# Side-chain changes in a minibinder against TusB

The target is the sulfurtransferase complex subunit TusB from Oceanospirillales.

Target sequence: MLHIINKSLTSSDALKRCLALTQPGAALLLIEDAVYNCIPNSPGYELLLQHSEAVSLYALTEDLEARGLERLVADPFQRVDYPGFVTLTEQHSKSLSWG

Starting binder: SAEEEFKALANRIKIGIEAIKNREADAPEVYASVKRAFKDFLIEFANSVSKKHLRKLKNLFTKFAKAYKKFEAQQ

Predicted structure:
């Protein structure tokens, strides 16, 4: 399952709703304002770390660059470009969007 | 339909590649616009198109990004 999240934890409960339904082996892709959750000391970062052994965590490179965050993204988040986004959709038979 | 949206996006990427290769003055805006269209497509339709179509879009966008990188290097 690929989960696509476009809101920060401070602006929406989308991330919490997504994590409540997430199963081991899922991938979470953060896009748009949700990429702020990849940054150390953000509330979303701590929450996502608690799930990092069960799920793969990704952030869209373009949205990081648009916000000046590309050098601030910490492990365990992996960066993906648009071809990488396509690869994630191919690797997972279903995607859900959370906003 | 997802099939119609796939065809529209694939064509838009192909047109964008040509605009960049021809060094049209609006190439940066074309590139940004196509990237937004691709993101929106993946969010809404990735579950509704075949893996073959997704691979085709991936290959087209890779070609598009390479064309834009060459354009930037010449500016």
């Amino acid at each position: 399952m690929l989960h696509i999240i476009n809101k920060s934890l401070t602006s929406s409960d989308a991330l919490k709703r997504c994590l409540a339904l997430t199963q081991p082996g899922a991938a979470l892709l953060l896009i748009e304002d949700a990429v702020y959750n990849c940054i150390p000391n953000s509330p979303g970062y701590e929450l996502l770390l608690q799930h990092s052994e069960a799920v793969s965590l990704y952030a869209l490179t373009e949205d990081l660059e648009a916000r000046g965050l590309e050098r601030l993204v910490a492990d365990p988040f992996q960066r993906v470009d648009y071809p990488g986004f396509v690869t994630l959709t191919e690797q997972h038979s279903k995607s859900l969007s959370w906003g | 339909s997802a099939e119609e949206e796939f065809k529209a996006l694939a064509n838009r990427i192909k047109i964008g590649i040509e605009a960049i290769k021809n060094r049209e003055a609006d190439a940066p805006e074309v590139y940004a616009s196509v990237k937004r269209a691709f993101k929106d497509f993946l969010i809404e339709f990735a579950n509704s198109v075949s893996k073959k179509h997704l691979r085709k879009l991936k290959n087209l966008f890779t070609k598009f990004a390479k064309a834009y990188k060459k354009f930037e290097a010449q500016q």

All structures and binding effects here come from computation, and none has been measured.

## Trial 1: K35N/L42W

K35N/L42W seems to diminish predicted affinity relative to the reference, meaning the best design so far, here the starting binder. Both positions lie in the binder's second helix. Asn35 keeps the backbone hydrogen bond and packing with target Tyr82 but, being neutral, loses the salt bridge to target Glu62. Trp42 still touches target Phe85, while trading Val86 for Thr89. Either the lost charge or the bulky indole could be responsible.

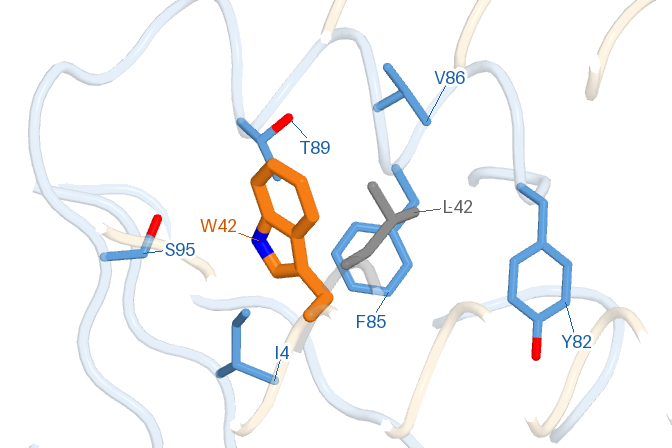
L42W, with the old side chain in gray, the new one in orange, and target residues including Phe85, Val86 and Thr89 in blue. Here and below, any dashes link polar atoms that lie close in one sampled model; the discussion ignores those that don't recur across predictions.

## Trial 2: L42F

There is reason to expect that L42F makes binding weaker. Binder Leu42 rests against target Phe85 and Val86. Phenylalanine keeps both and adds target Thr89, which binder Ala46 stops touching. Since the position stays hydrophobic, the likely trouble is shape: a rigid ring may fit poorly against this target helix.

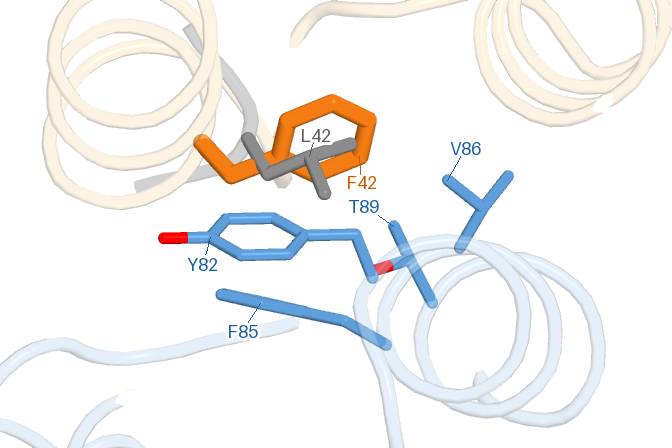
L42F beside target Tyr82, Phe85, Val86 and Thr89.

## Trial 3: K39F/K58M

K39F/K58M leaves the binder's predicted hold far looser than the reference's. In the reference, Lys39 in the binder's second helix forms salt bridges with target Glu32 and Asp63 and lies against Tyr82. Lys58, in its third helix, touches target Pro83 and Val86 and hydrogen-bonds to Thr87. Neither replacement can reproduce those polar interactions, but the variant cannot be placed reliably on the target, so that explanation rests on the old contacts alone.

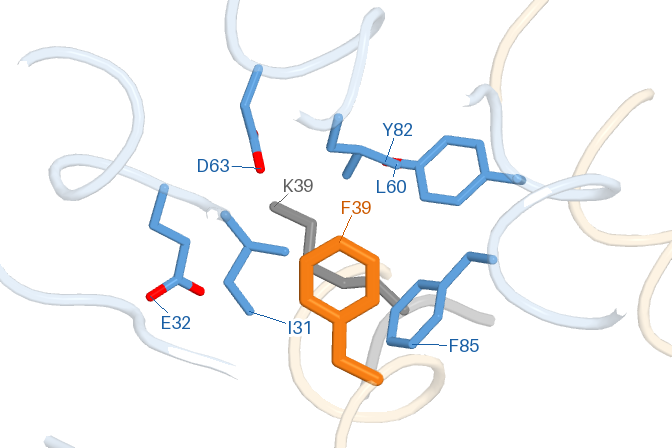
K39F with target Glu32, Asp63 and Tyr82 nearby.

## Trial 4: H53Q

What H53Q does to predicted binding is leave it about as it is. Neither histidine nor glutamine makes a lasting target contact from this spot in the binder's third helix, which fits a neutral result. The change is not carried forward.

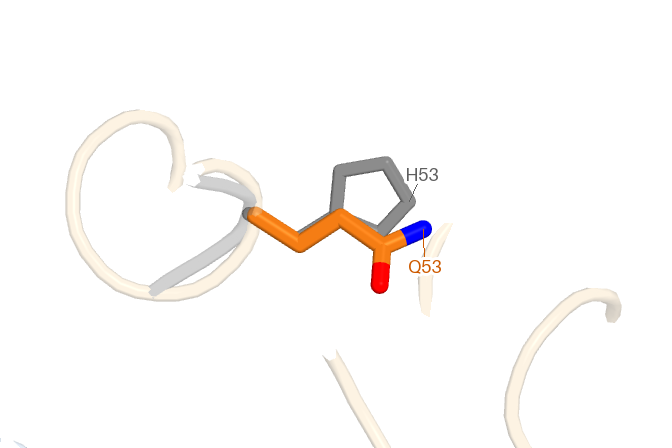
H53Q, with no target residue close enough to be drawn.

## Trial 5: F38L/I43D

The prediction for F38L/I43D: affinity-reducing. In the binder's second helix, Leu38 retains phenylalanine's contacts with target Tyr82 and Val86, though with a smaller surface. Asp43 gives up isoleucine's packing against target Ile31 and hydrogen-bonds to target Ser97. Putting a carboxylate beside a hydrophobic patch may cost more than that bond returns, but neither change is tested alone.

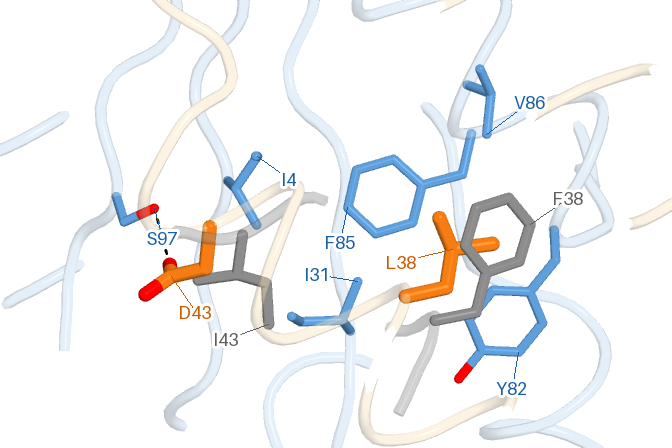
F38L/I43D among target Ile31, Tyr82, Val86 and Ser97.

## Trial 6: K58Y

In the K58Y variant, modelled binding is weaker than in the reference. Tyrosine preserves the packing against target Pro83 and Val86 but loses the hydrogen bond to Thr87, and binder Phe61 slips off target Pro83. A new hydrogen bond from binder Lys51 to the backbone of target Glu90 apparently does not compensate. Lysine's slender chain and polar tip seem to suit this site better than a ring.

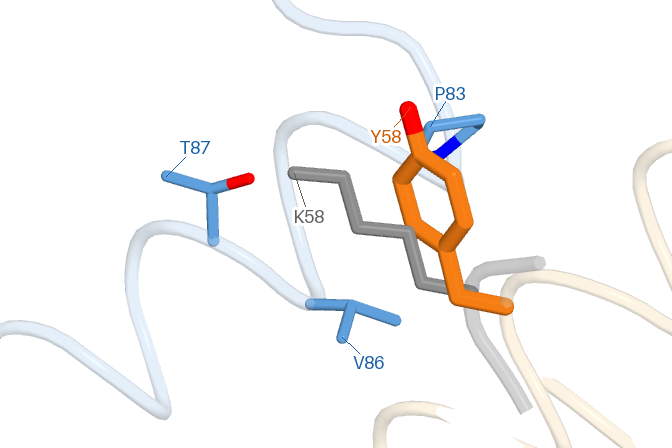
K58Y next to target Pro83, Val86 and Thr87.

## Trial 7: K39W/I43S

K39W/I43S seems to diminish computed affinity sharply. No dependable bound arrangement emerges, so the new contacts are unknown. Tryptophan removes the charge that pairs with target Glu32 and Asp63, while serine removes most of the hydrocarbon that covers target Ile31. Both losses plausibly contribute.

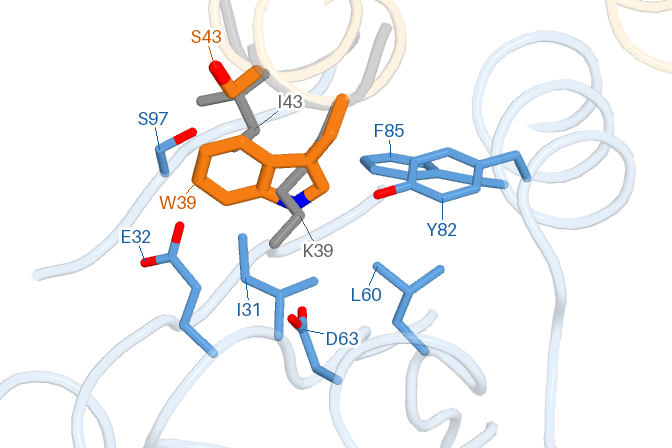
K39W/I43S laid onto the reference's pose, near target Ile31, Glu32, Asp63 and Ser97.

## Trial 8: K39H/K58F

There is reason to expect that K39H/K58F makes binding much weaker. The binder's position on the target is again uncertain. Histidine is shorter than lysine and mostly uncharged, making it a doubtful partner for target Glu32 and Asp63, and phenylalanine has no side-chain donor for target Thr87. How the damage divides between them is unknown.

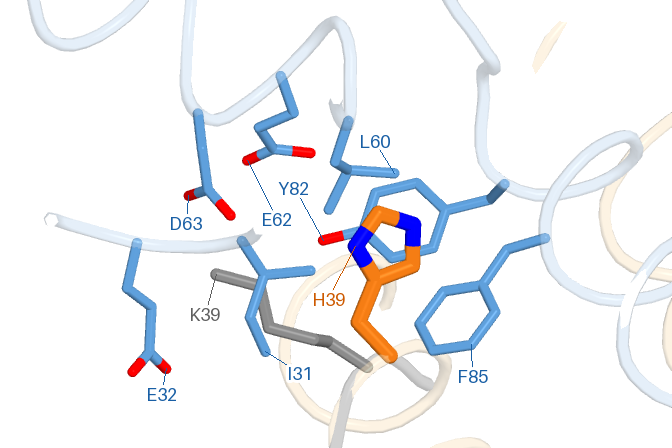
K39H, with the variant laid onto the reference's pose, near target Glu32, Asp63 and Tyr82.

## Trial 9: N47L/R55K

N47L/R55K leaves the modelled grip on the target far looser. Asn47, in a binder loop, hydrogen-bonds to both the backbone and side chain of target Ser95. Leucine lies against target Ser93, Lys94 and Ser95 but cannot make those bonds. Position 55, in the binder's third helix, only grazes target Glu90 with either residue. The lost hydrogen bonds are the likelier cause, although R55K cannot be cleared.

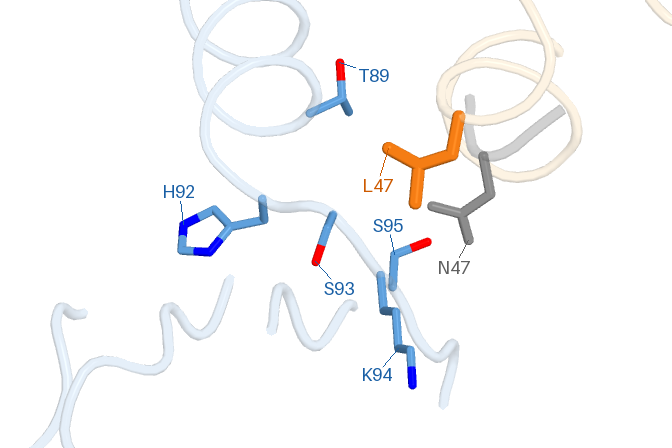
N47L alongside target Ser93, Lys94 and Ser95.

## Trial 10: F38Y/R55K

What F38Y/R55K is predicted to do to binding is weaken it greatly. Binder Phe38 normally nestles against target Tyr82 and Val86, where an added hydroxyl might be crowded or lack a partner. That remains a guess, because the variant yields no trustworthy complex and R55K is again present.

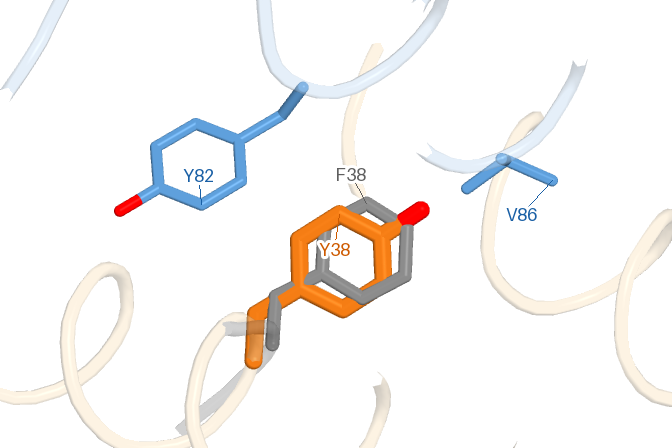
F38Y beside target Tyr82 and Val86.

## Trial 11: K39H/N47T

The computed verdict on K39H/N47T: affinity-reducing. Binder His39 hydrogen-bonds to target Asp63 and touches Tyr82, but the salt bridges are gone. Binder Thr47 contacts target Ser95 and Leu96 without asparagine's hydrogen bonds, and binder Phe38 and Leu42 both lose target Val86. The replacements stay at the interface but seem to be poorer polar partners. Since this variant still docks, K39H alone probably does not explain the larger drop in trial 8.

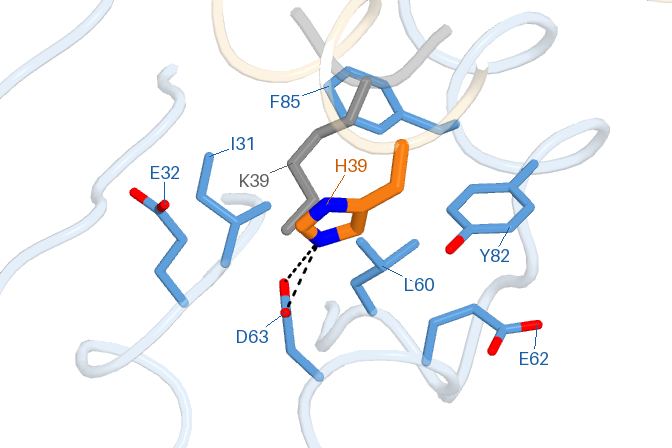
K39H among target Glu32, Glu62, Asp63 and Tyr82.

## Trial 12: K21R

In the K21R variant, binding is predicted to be weaker than in the reference. Position 21 sits in the binder's first helix, and neither residue makes persistent contact with the target. The contacts do not explain this result.

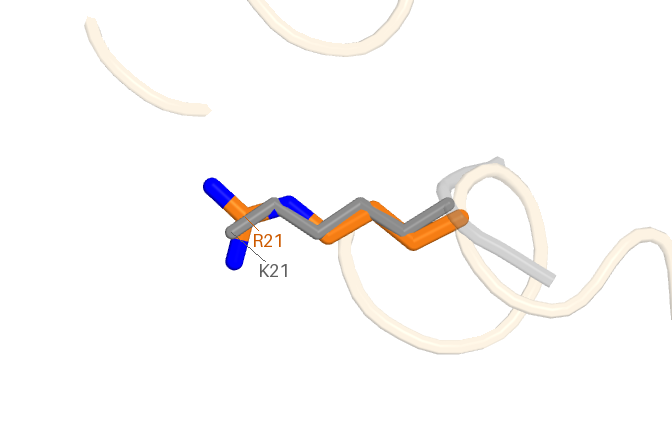
K21R, with no target residue near enough to appear.

## Trial 13: T62Y

T62Y seems to lower predicted affinity. Thr62, in the binder's third helix, only brushes target Pro83, whereas tyrosine packs against it. Binder Lys58 gains a salt bridge to target Glu90, while binder Asn47 loses its packing against target Ser95. These shifts offer no clear cause, but they show that added contacts need not improve a design.

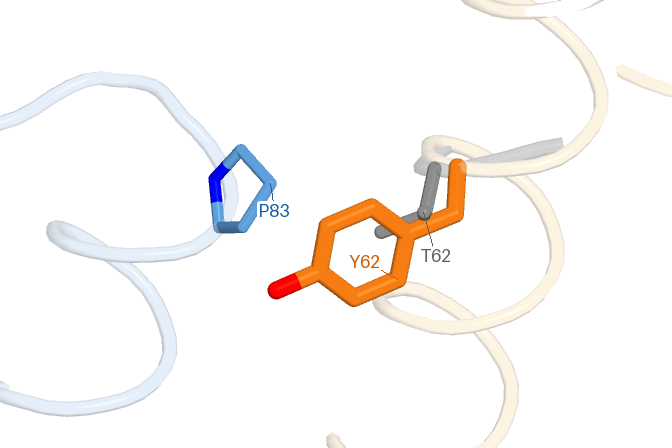
T62Y next to target Pro83.

## Trial 14: L42M

There is reason to expect that L42M makes binding stronger. Methionine keeps leucine's contacts with target Phe85 and Val86 and takes over target Thr89 from binder Ala46. Phenylalanine reaches the same residues in trial 2 and fares worse, so reach alone is not the answer. Methionine's flexible, unbranched chain probably settles where rigid rings cannot. The L42M design becomes the reference.

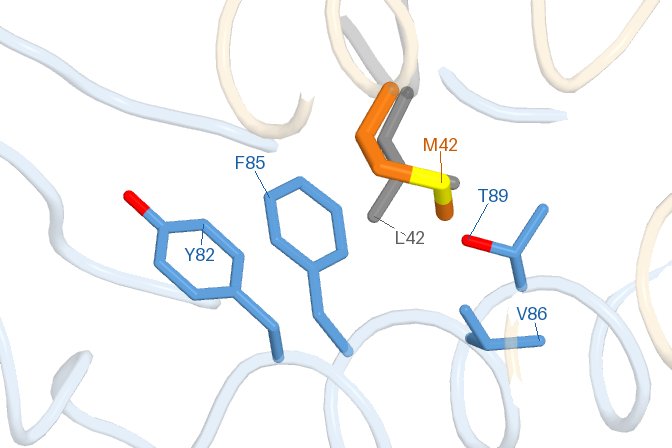
L42M beside target Tyr82, Phe85, Val86 and Thr89.

## Trial 15: I15L/M42L

I15L/M42L leaves the predicted hold looser than in the new reference. Returning binder position 42 to leucine gives up target Thr89, while position 15, in the binder's first helix, has no stable target contact either way. Undoing the previous gain is the simplest explanation, though I15L may contribute. Met42 stays.

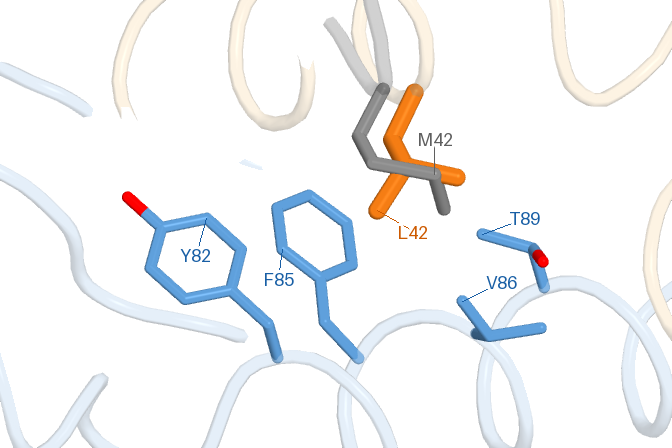
M42L with target Phe85, Val86 and Thr89 nearby.

## Trial 16: F38L/K58I

What F38L/K58I does to modelled binding is weaken it severely. Binder Leu38 keeps target Tyr82 but loses Val86. Binder Ile58 touches target Pro83 and Val86 but cannot hydrogen-bond to Thr87. In addition, binder Lys39 loses its salt bridge to target Glu32, and binder Phe61 leaves target Pro83. Together, the shorter side chains seem to unsettle the wider interface.

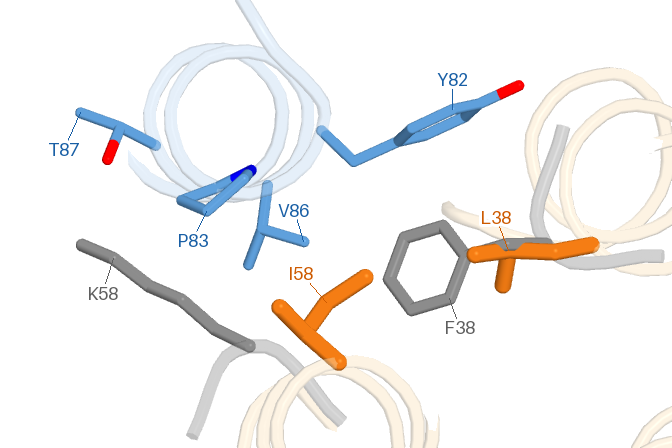
F38L/K58I around target Tyr82, Pro83, Val86 and Thr87.

## Trial 17: F38H/L54F

The prediction for F38H/L54F: affinity-enhancing. Binder His38 trades target Val86 for Phe85 and adds a hydrogen bond to Tyr82 while still packing against it. In the binder's third helix, Leu54 only skims target Val86, Thr89 and Glu90, whereas Phe54 sits against Thr89 and Ser95.

Elsewhere, binder Arg36 gains a salt bridge to target Glu32, and binder Lys39 gains packing against target Ile31 and Glu32. Binder Met42 loses target Val86, and binder Asn47 loses target Lys94 and its bond to the Ser95 backbone. A compact polar ring at 38 and better filling at 54 could each help, so the credit belongs to the pair. Both changes are kept.

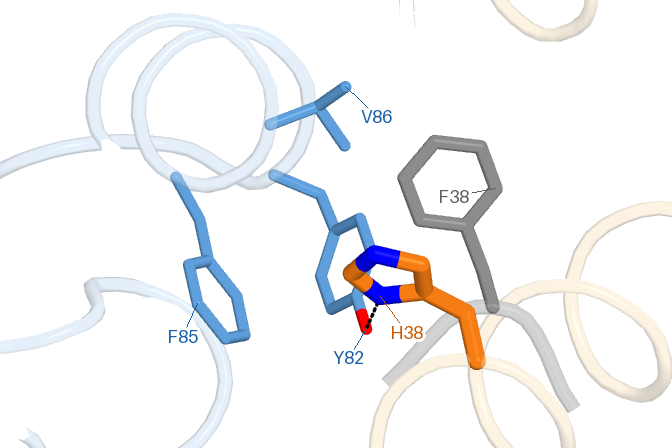
F38H beside target Tyr82, Phe85 and Val86.

## The resulting design

The best design carries F38H/L42M/L54F. It is predicted to bind far better than the starting binder, and its interface is modelled with confidence.

Final sequence: SAEEEFKALANRIKIGIEAIKNREADAPEVYASVKRAHKDFMIEFANSVSKKHFRKLKNLFTKFAKAYKKFEAQQ

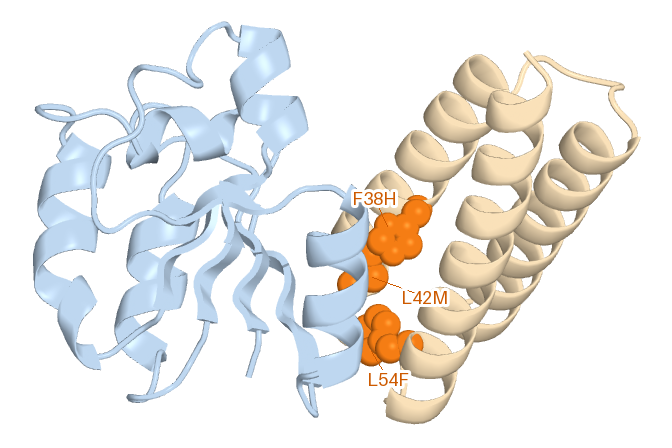
The whole final complex, with the target in pale blue, the binder in pale orange and the F38H/L42M/L54F side chains as orange spheres.

## What TusB wants from a binder

The predictions favor close packing along the target helix bearing Tyr82, Phe85, Val86 and Thr89. On the binder, that means flexible methionine at 42 and histidine at 38 paired with phenylalanine at 54, supported by Phe61. Lysine is preferred at 58, where it ends up lying against target Val86, Thr87 and Glu90 without its original hydrogen bond.

Around that patch, they favor positive side chains facing the target's acids: binder Lys39 for Glu32 and Asp63, Lys35 for Glu62, Arg36 for Glu32 and Arg55 for Glu90. They also favor keeping hydrophobic binder Ile43 over target Ile31, and a hydrogen-bonding asparagine at binder position 47 beside the target strand from Ser95 to Ser97. These preferences are less certain, since they come from paired changes or from contacts alone.

The predictions argue against large rings at binder positions 42, 58 and 62, uncharged residues at 39, small polar residues at 43, and side chains that give up the hydrogen bonding at 47.